The target is an ABM domain-containing protein from Ustilaginaceae.

Target sequence: MINLVYTLGIQAKRAAEADKIIEMLKRVAARANSDEEPDCHGYIPGRSRDDPNTTIVFEQYDNKGSDVATQKHRAGEDFQALMAQAKGLTTSIDMKFFDHV

Starting minibinder sequence: SDSAIVRVKRNPETKTYDITLIFKGPDSFTVNLYGATEAMWEAYKEELEERGFELKADGELVLEGGEEAIRRQEEMKDAAMRVAQESALKAAEQ

Computed backbone of the complex, before any changes:
């Protein structure tokens, strides 16, 4: 069952930094939507049409009494590379939490 | 001057919290959590206090500046994001 739904909002410093983030996000999303992350039920990045510095990711995970889903997601090499660089490329990270409906 | 500040705003109708963590400096950086549960906020607050944030008279959690706080700023940015995700997952298990 899907138990964790949230959006990850990424505000880049400039459009060039957003380009770098998106390059990494494409690889992160490819793994998250694959059989390597069976508890991830959606990882969908999008870039704002009217603010090219803004990216969001819509994320859905199963939560079956452990944090296994997010541990697998955070263990990915591309995710770790994104997190290591994000703080130098962005002005903010925003997380918004939702109930699954 | 402060090197990091946490501000929290509670919505009493939904019983949710909006939490803003601001890292001040030449490369300022902000983490926002919207719609956190009380359980998420309490877990997050404990982690921040363990990492040296102190409650000020106006109700803000603040990590004061200095060489140690500046040197750890990058680690705290990463930790803030990871702790928020972990706290949300643990609260969802309840």
């Amino acid at each position: 069952m899907i138990n964790l739904v949230y959006t990850l909002g990424i505000q880049a410093k400039r459009a060039a930094e957003a380009d770098k983030i998106i390059e990494m996000l494409k690889r992160v999303a490819a793994r998250a939507n694959s059989d390597e992350e069976p508890d991830c039920h959606g990882y969908i990045p999008g870039r704002s049409r009217d603010d090219p510095n803004t990216t969001i990711v819509f994320e859905q995970y199963d939560n079956k009494g452990s944090d296994v889903a997010t541990q697998k997601h955070r263990a990915g090499e591309d995710f770790q590379a994104l997190m290591a660089q994000a703080k130098g490329l962005t002005t903010s990270i925003d997380m918004k939490f939702f109930d699954h409906v | 001057s402060d090197s990091a500040i946490v501000r929290v705003k509670r919505n009493p109708e939904t019983k949710t919290y909006d939490i803003t963590l601001i890292f001040k400096g030449p490369d300022s950086f902000t983490v926002n959590l919207y719609g956190a549960t009380e359980a998420m906020w309490e877990a997050y607050k404990e982690e921040l206090e363990e990492r040296g944030f102190e409650l000020k008279a106006d109700g803000e959690l603040v990590l004061e500046g200095g060489e140690e706080a500046i040197r750890r700023q990058e680690e705290m940015k990463d930790a803030a994001m990871r702790v928020a995700q972990e706290s949300a997952l643990k609260a969802a298990e309840q």

All structures and outcomes here are computed predictions, not experimental measurements.

Round 1 makes L33Y and M40Y in the starting binder, which is the template until a better design replaces it. The pair is strongly disfavored by the calculation. Binder L33, on strand 3, lies against target M95 and F97, and binder M40 reaches the same phenylalanine from helix 1. The variant has no reliable docked position. Bulky rings with polar tips may fit this greasy patch poorly, though neither substitution is tested alone.

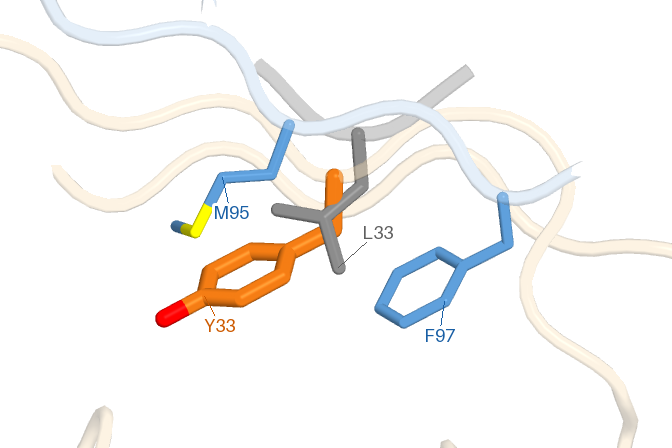
L33Y beside target M95 and F97, with the old side chain gray, the new one orange and target residues blue. The close-ups each come from a single predicted structure, whose polar contacts are dashed; the text goes by what most predictions agree on, which may be fewer bonds.

Round 2, with L33F, M81Q and E86I, is predicted to weaken binding. Binder F33 keeps the leucine's partners, but on helix 2, Q81 only grazes target M83 and I93, where methionine was packed. Binder I86 cannot keep the salt bridge to target R74, and binder D78 loses its bridge to target K87. The helix's losses, both hydrophobic and ionic, are a plausible cause.

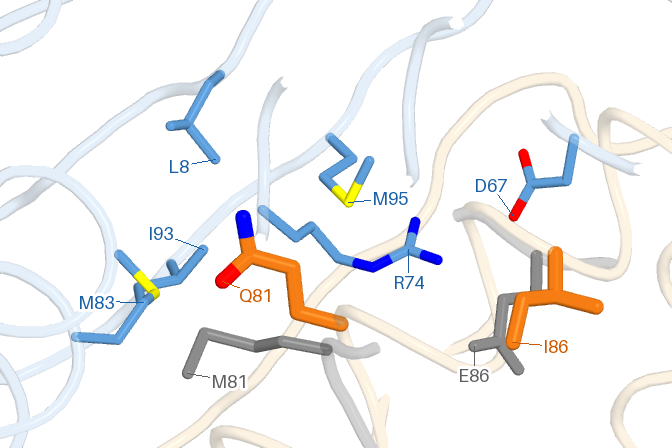
M81Q and E86I with target L8, D67, R74, M83, I93 and M95.

In round 3, L33I, D78L and Q85E make the modelled interaction much weaker. Binder I33 holds target F97 but releases M95, and leucine at binder position 78 removes the charge pair with target K87. Binder E85 loses the glutamine's hydrogen bond to target Y6. Binder A88 and A92 gain contact with target L4, apparently too little compensation.

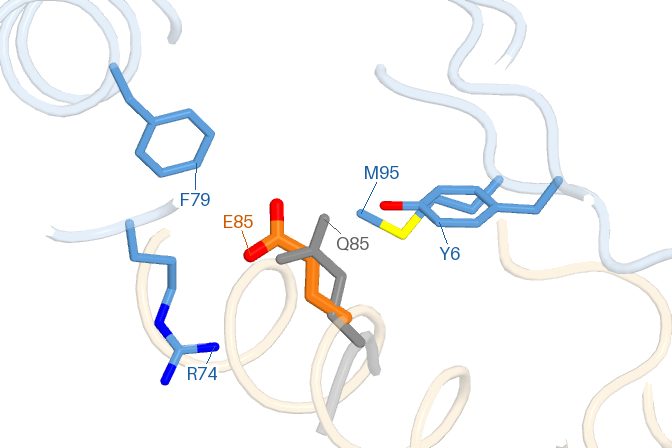
Q85E with target Y6, R74, F79 and M95.

Round 4 combines F29V with A84W and comes out far behind in the prediction. Binder F29 spreads across target T90 through I93, while binder A84 just brushes target M95 and F97. Valine probably covers too little of that stretch, and tryptophan may crowd the helix, but the variant's placement is too uncertain to tell.

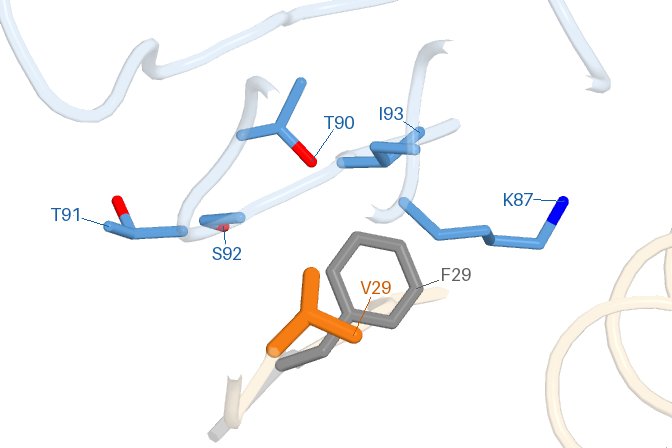
F29V with target K87, T90, T91, S92 and I93.

Round 5 brings T30V, L33W and Y34N, together predicted to be highly deleterious. All sit on binder strand 3, which pairs edge to edge with a target strand: binder T30 makes backbone hydrogen bonds to target T91 and I93, and binder Y34 to target M95 and F97. No dependable complex emerges. Tryptophan's bulk or asparagine's low preference for strands could upset the pairing.

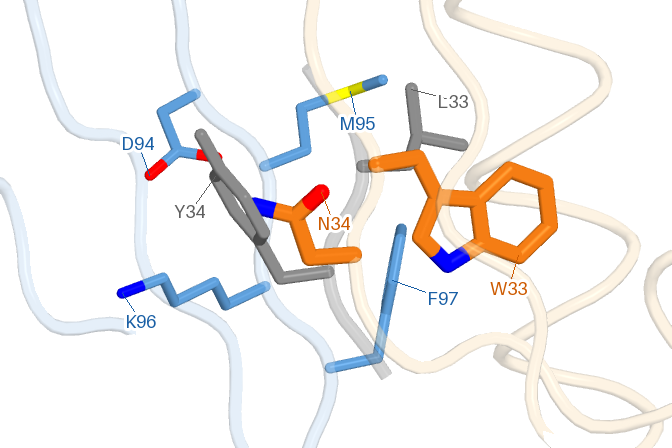
Y34N and L33W with target D94, M95, K96 and F97.

Round 6 brings Y34E, A36F and E93L, together predicted to be highly beneficial. In a binder loop, F36 reaches target F97, where alanine had no lasting contact. Binder E34 preserves the backbone pairing and stays against target K96, while binder L93 gives up the glutamate's contacts with target G65 and S66. Elsewhere, target F97 gains binder A84 and loses binder L33, and binder Q85 adds packing with target L4 and a hydrogen bond to target R74. The added aromatic contact is an attractive explanation, but it is not isolated. All three substitutions enter the template.

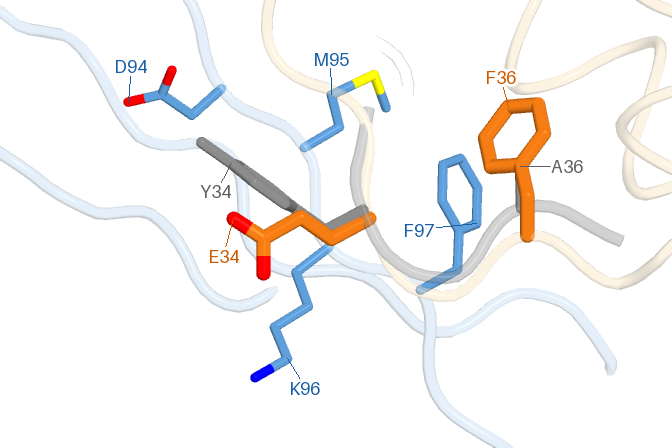
Y34E and A36F with target D94, M95, K96 and F97.

The calculation disfavors round 7, which makes F36L, A84F and A88T. Binder L36 still meets target F97, but the larger residues at binder positions 84 and 88 lose the contacts both alanines made with that ring. Small side chains may be what lets the helix approach it.

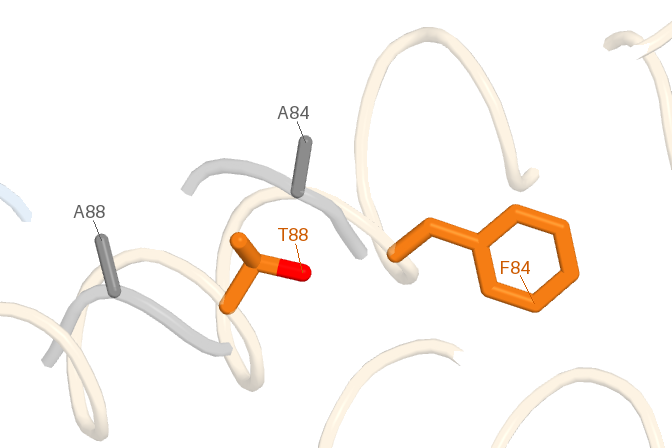
A84F and A88T, with the old binder laid onto the new pose and no target residue near enough to draw.

Round 8 tests V31R, E34N and L89Q, and predicted binding weakens sharply. Binder V31 lies just beside hydrophobic target I93, possibly an awkward place for a long, charged arginine. Binder E34 belongs to the paired strand, and binder L89 rests on target N63 and D67. The variant cannot be placed with confidence, so the cause remains open.

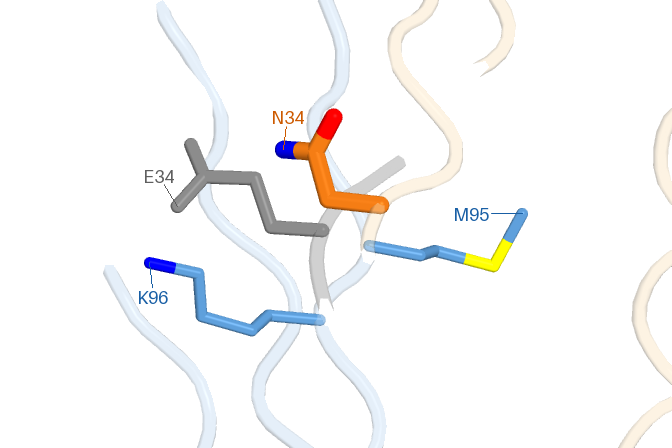
E34N beside target M95 and K96.

With F29Q, N32V and G35V, round 9 falls far behind in the prediction. It removes the ring covering target T90 through I93 and the amide that hydrogen bonds to target D94. Valine also restricts the backbone at binder position 35, in the loop just before F36. Any of these could explain why no convincing binding mode is found.

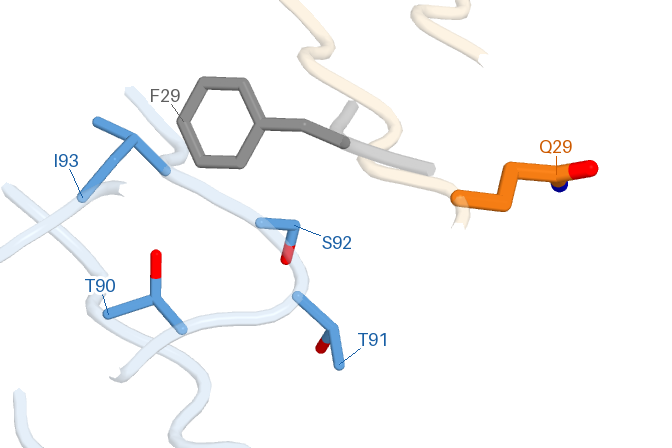
F29Q with target T90, T91, S92 and I93, the variant laid onto the template's pose.

In round 10, A84G and Q85A are strongly disfavored by the calculation. Binder Q85 packs against target L4, Y6 and T70 and hydrogen bonds to target Y6 and R74; alanine retains none of this. Glycine at binder position 84 lacks the methyl group that met target F97. Trimming both side chains probably leaves the helix poorly seated, despite a new salt bridge from binder E34 to target K96.

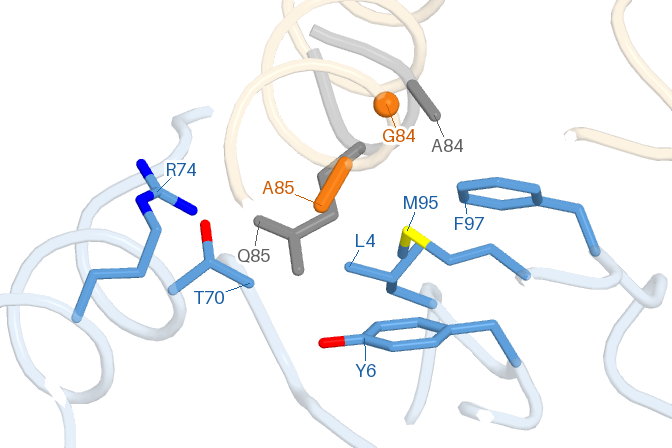
Q85A and A84G with target L4, Y6, T70, R74, M95 and F97.

Round 11 pairs N32H with E74L, and the modelled interaction gets much weaker. In the template, binder N32 hydrogen bonds to target D94 and binder E74 forms a salt bridge with target K87. Histidine changes the donor geometry and leucine removes the charge. Both may matter, but there is no trustworthy pose to inspect.

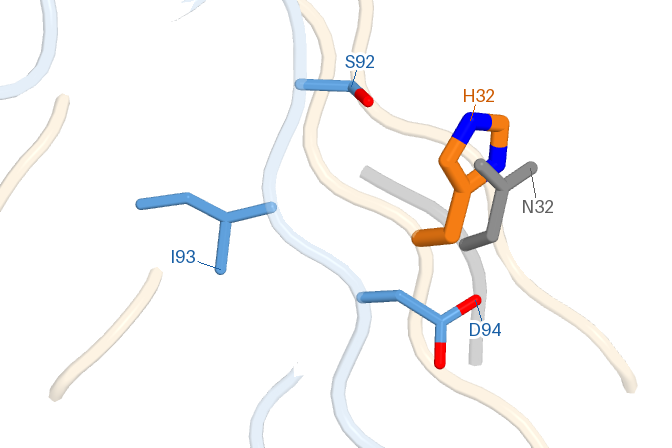
N32H with target S92, I93 and D94.

Round 12, F29Y with Q85M, is predicted to be deleterious. Binder Y29 gains a hydrogen bond to target T90 but leaves target I93. Binder M85 trades the glutamine's hydrogen bonds for a hydrophobic cluster of target L8, L82, M83, A86 and I93. The binder shifts, and its D27 loses the salt bridge to target K13. The new packing seems not to repay the lost polar anchors.

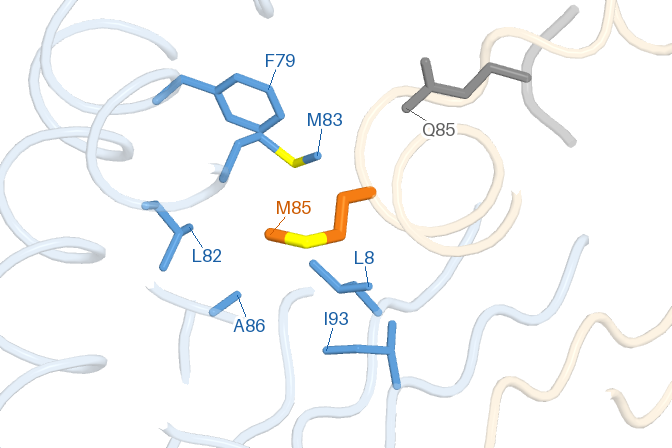
Q85M with target L8, F79, L82, M83, A86 and I93, the old binder laid onto the new pose.

L33F and A84K, in round 13, are predicted to weaken binding greatly. The template's L33 and A84 touch target M95 and F97 respectively, and the variant finds no well-defined position. A larger ring and a long, charged lysine may be more than this snug nonpolar region can accommodate.

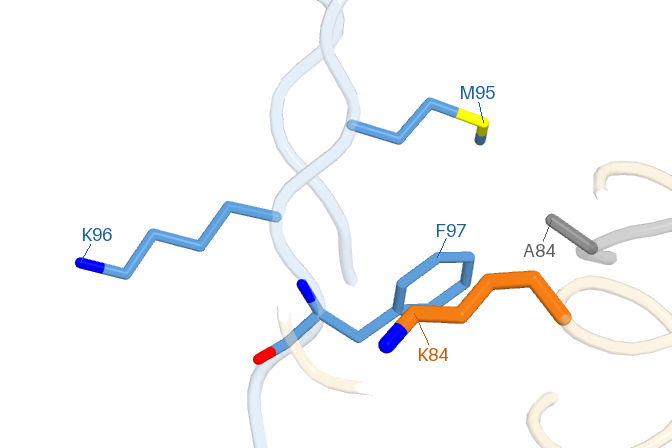
A84K with target M95, K96 and F97, the variant laid onto the template's pose.

Round 14 makes E34R and L89M and comes out behind in the prediction. Binder R34 keeps the backbone pairing and forms a salt bridge with target D94, but binder N32 loses its hydrogen bond to that aspartate. Binder M89 only skims the target, whereas leucine sat against target N63 and D67. The new bridge may merely displace an existing interaction while the helix loosens.

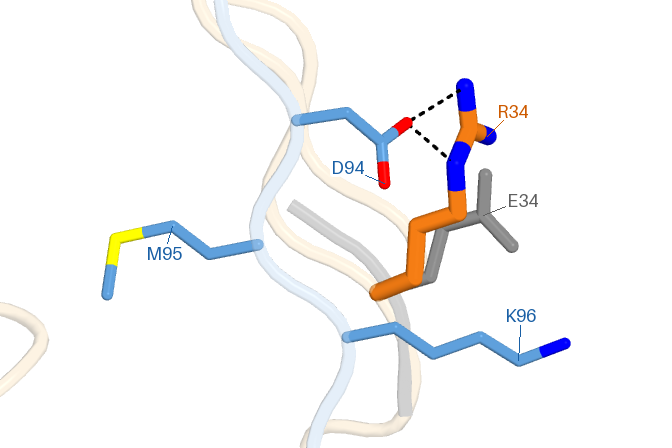
E34R with target D94, M95 and K96.

Round 15 introduces D78N and E86P, which the calculation strongly disfavors. Asparagine neutralizes a partner of target K87. Proline removes a repulsion between binder E86 and target D67, but it lacks the backbone hydrogen a helix needs and probably distorts helix 2. The docking is too uncertain to confirm this.

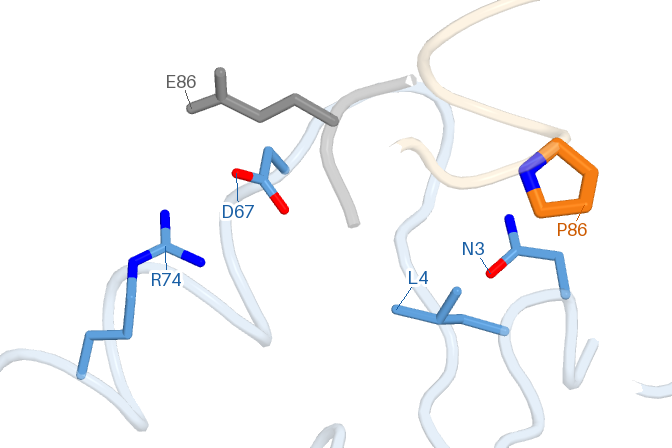
E86P with target N3, L4, D67 and R74, the variant laid onto the template's pose.

In round 16, D27G and E34D leave the modelled interaction far weaker. Glycine removes the salt bridge to target K13, while binder D34 keeps the glutamate's contacts. The pose moves: binder M81 leaves target I93 and M95 for Y6, and binder D78 switches from target K87 to R74. Binder D27 may help fix the orientation, though its effect is not separated from that of E34D.

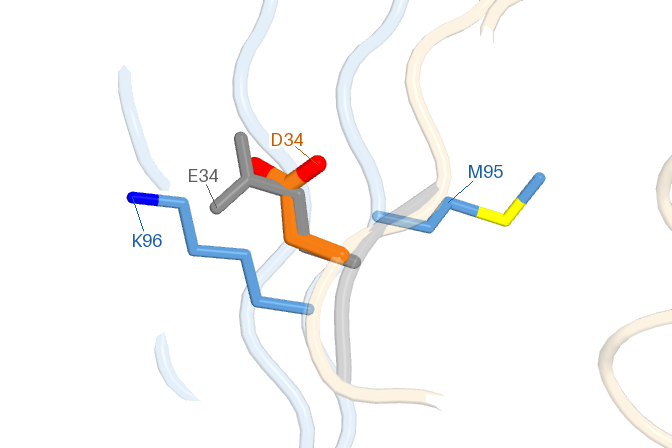
E34D beside target M95 and K96.

In round 17, E34Y and R82E are favored by the calculation. Binder R82 placed a positive charge next to target R74, and glutamate turns that repulsion into a salt bridge. The restored binder Y34 lies across target D94 and K96 with the backbone pairing intact. Either change could contribute, and both are carried into the template.

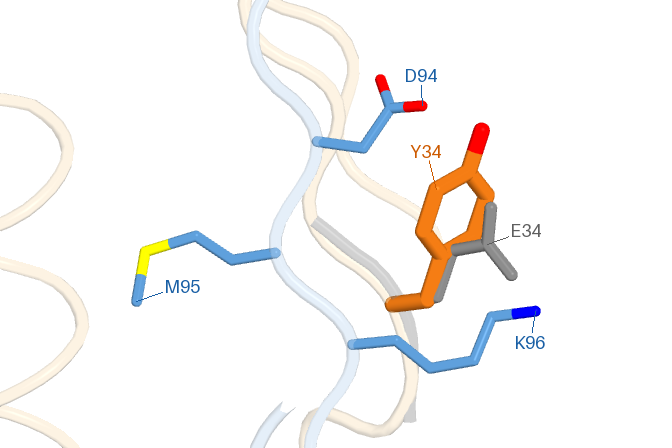
E34Y with target D94, M95 and K96.

Round 18 combines S28P, V31L and K77R and is predicted to strengthen binding. Binder L31 packs against target I93, which the shorter valine hardly reached. Binder R77 stays against target K87 and adds a hydrogen bond to its backbone. Binder P28 makes only glancing contact, though it might stiffen its loop. The credit cannot be divided, and all three join the template.

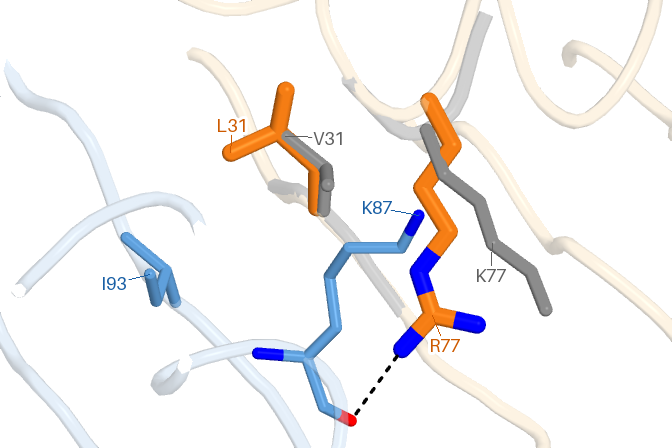
K77R and V31L with target K87 and I93.

Round 19, with Q85M and L93A, comes out behind in the prediction. Binder M85 still touches target Y6 but loses the hydrogen bonds to target Y6 and R74 and the packing with target L4 and M95. Binder A93 no longer reaches target G65, which leucine contacts in this template. As in round 12, methionine appears a poor stand-in for the amide.

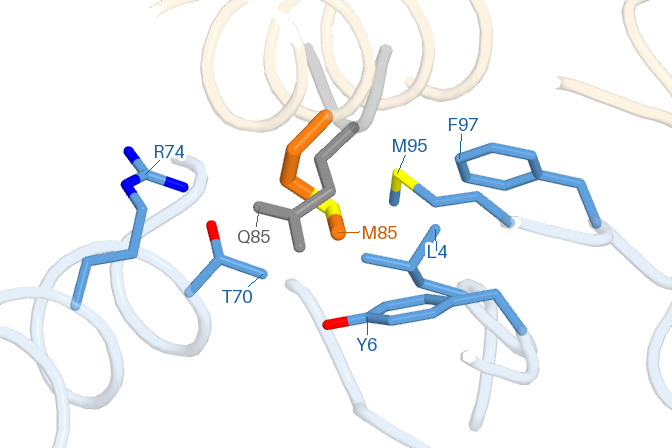
Q85M with target L4, Y6, T70, R74, M95 and F97.

The best design is the template from round 18, carrying S28P, V31L, A36F, K77R, R82E and E93L. It is far ahead of the start in the prediction, with a confidently modelled interface.

Final sequence: SDSAIVRVKRNPETKTYDITLIFKGPDPFTLNLYGFTEAMWEAYKEELEERGFELKADGELVLEGGEEAIRRQEEMRDAAMEVAQESALKAALQ

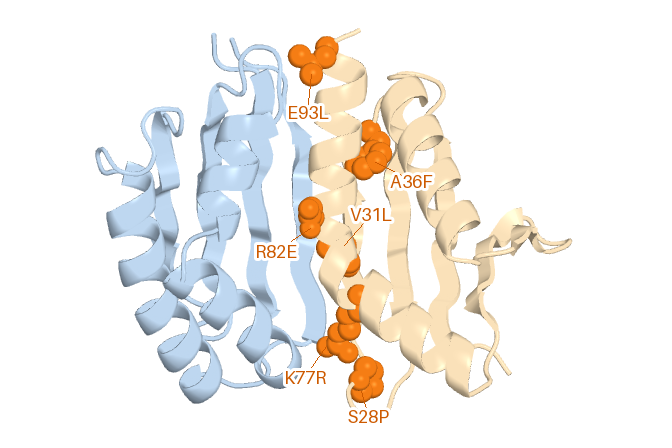
The whole final complex, with the target pale blue, the binder pale orange and side chains that differ from the start as orange spheres.

Against this target, the predictions favor a binder strand that pairs, through the backbone of positions 30, 32 and 34, with target T91 through F97. Along it, they favor phenylalanine at binder position 29, leucines at 31 and 33 against target I93 and M95, asparagine at 32 for target D94, and tyrosine at 34 across target D94 and K96. Target F97 is best surrounded by nonpolar groups, here binder F36 and M40 and the small A84 and A88.

On helix 2, the preferred binder has hydrophobic M81 and L89, with Q85 hydrogen bonding to target Y6 and R74. Its acids match the target's positive charges: binder D27 for target K13, binder E74 and D78 for target K87, and binder E82 for target R74. Binder R77 also holds the backbone of target K87.

The calculation disfavors designs that remove those acids, replace binder F29 or Q85, put aromatics at binder position 33, enlarge or shrink A84, or place proline within helix 2. Because every round changes several residues, these preferences are inferred from combinations.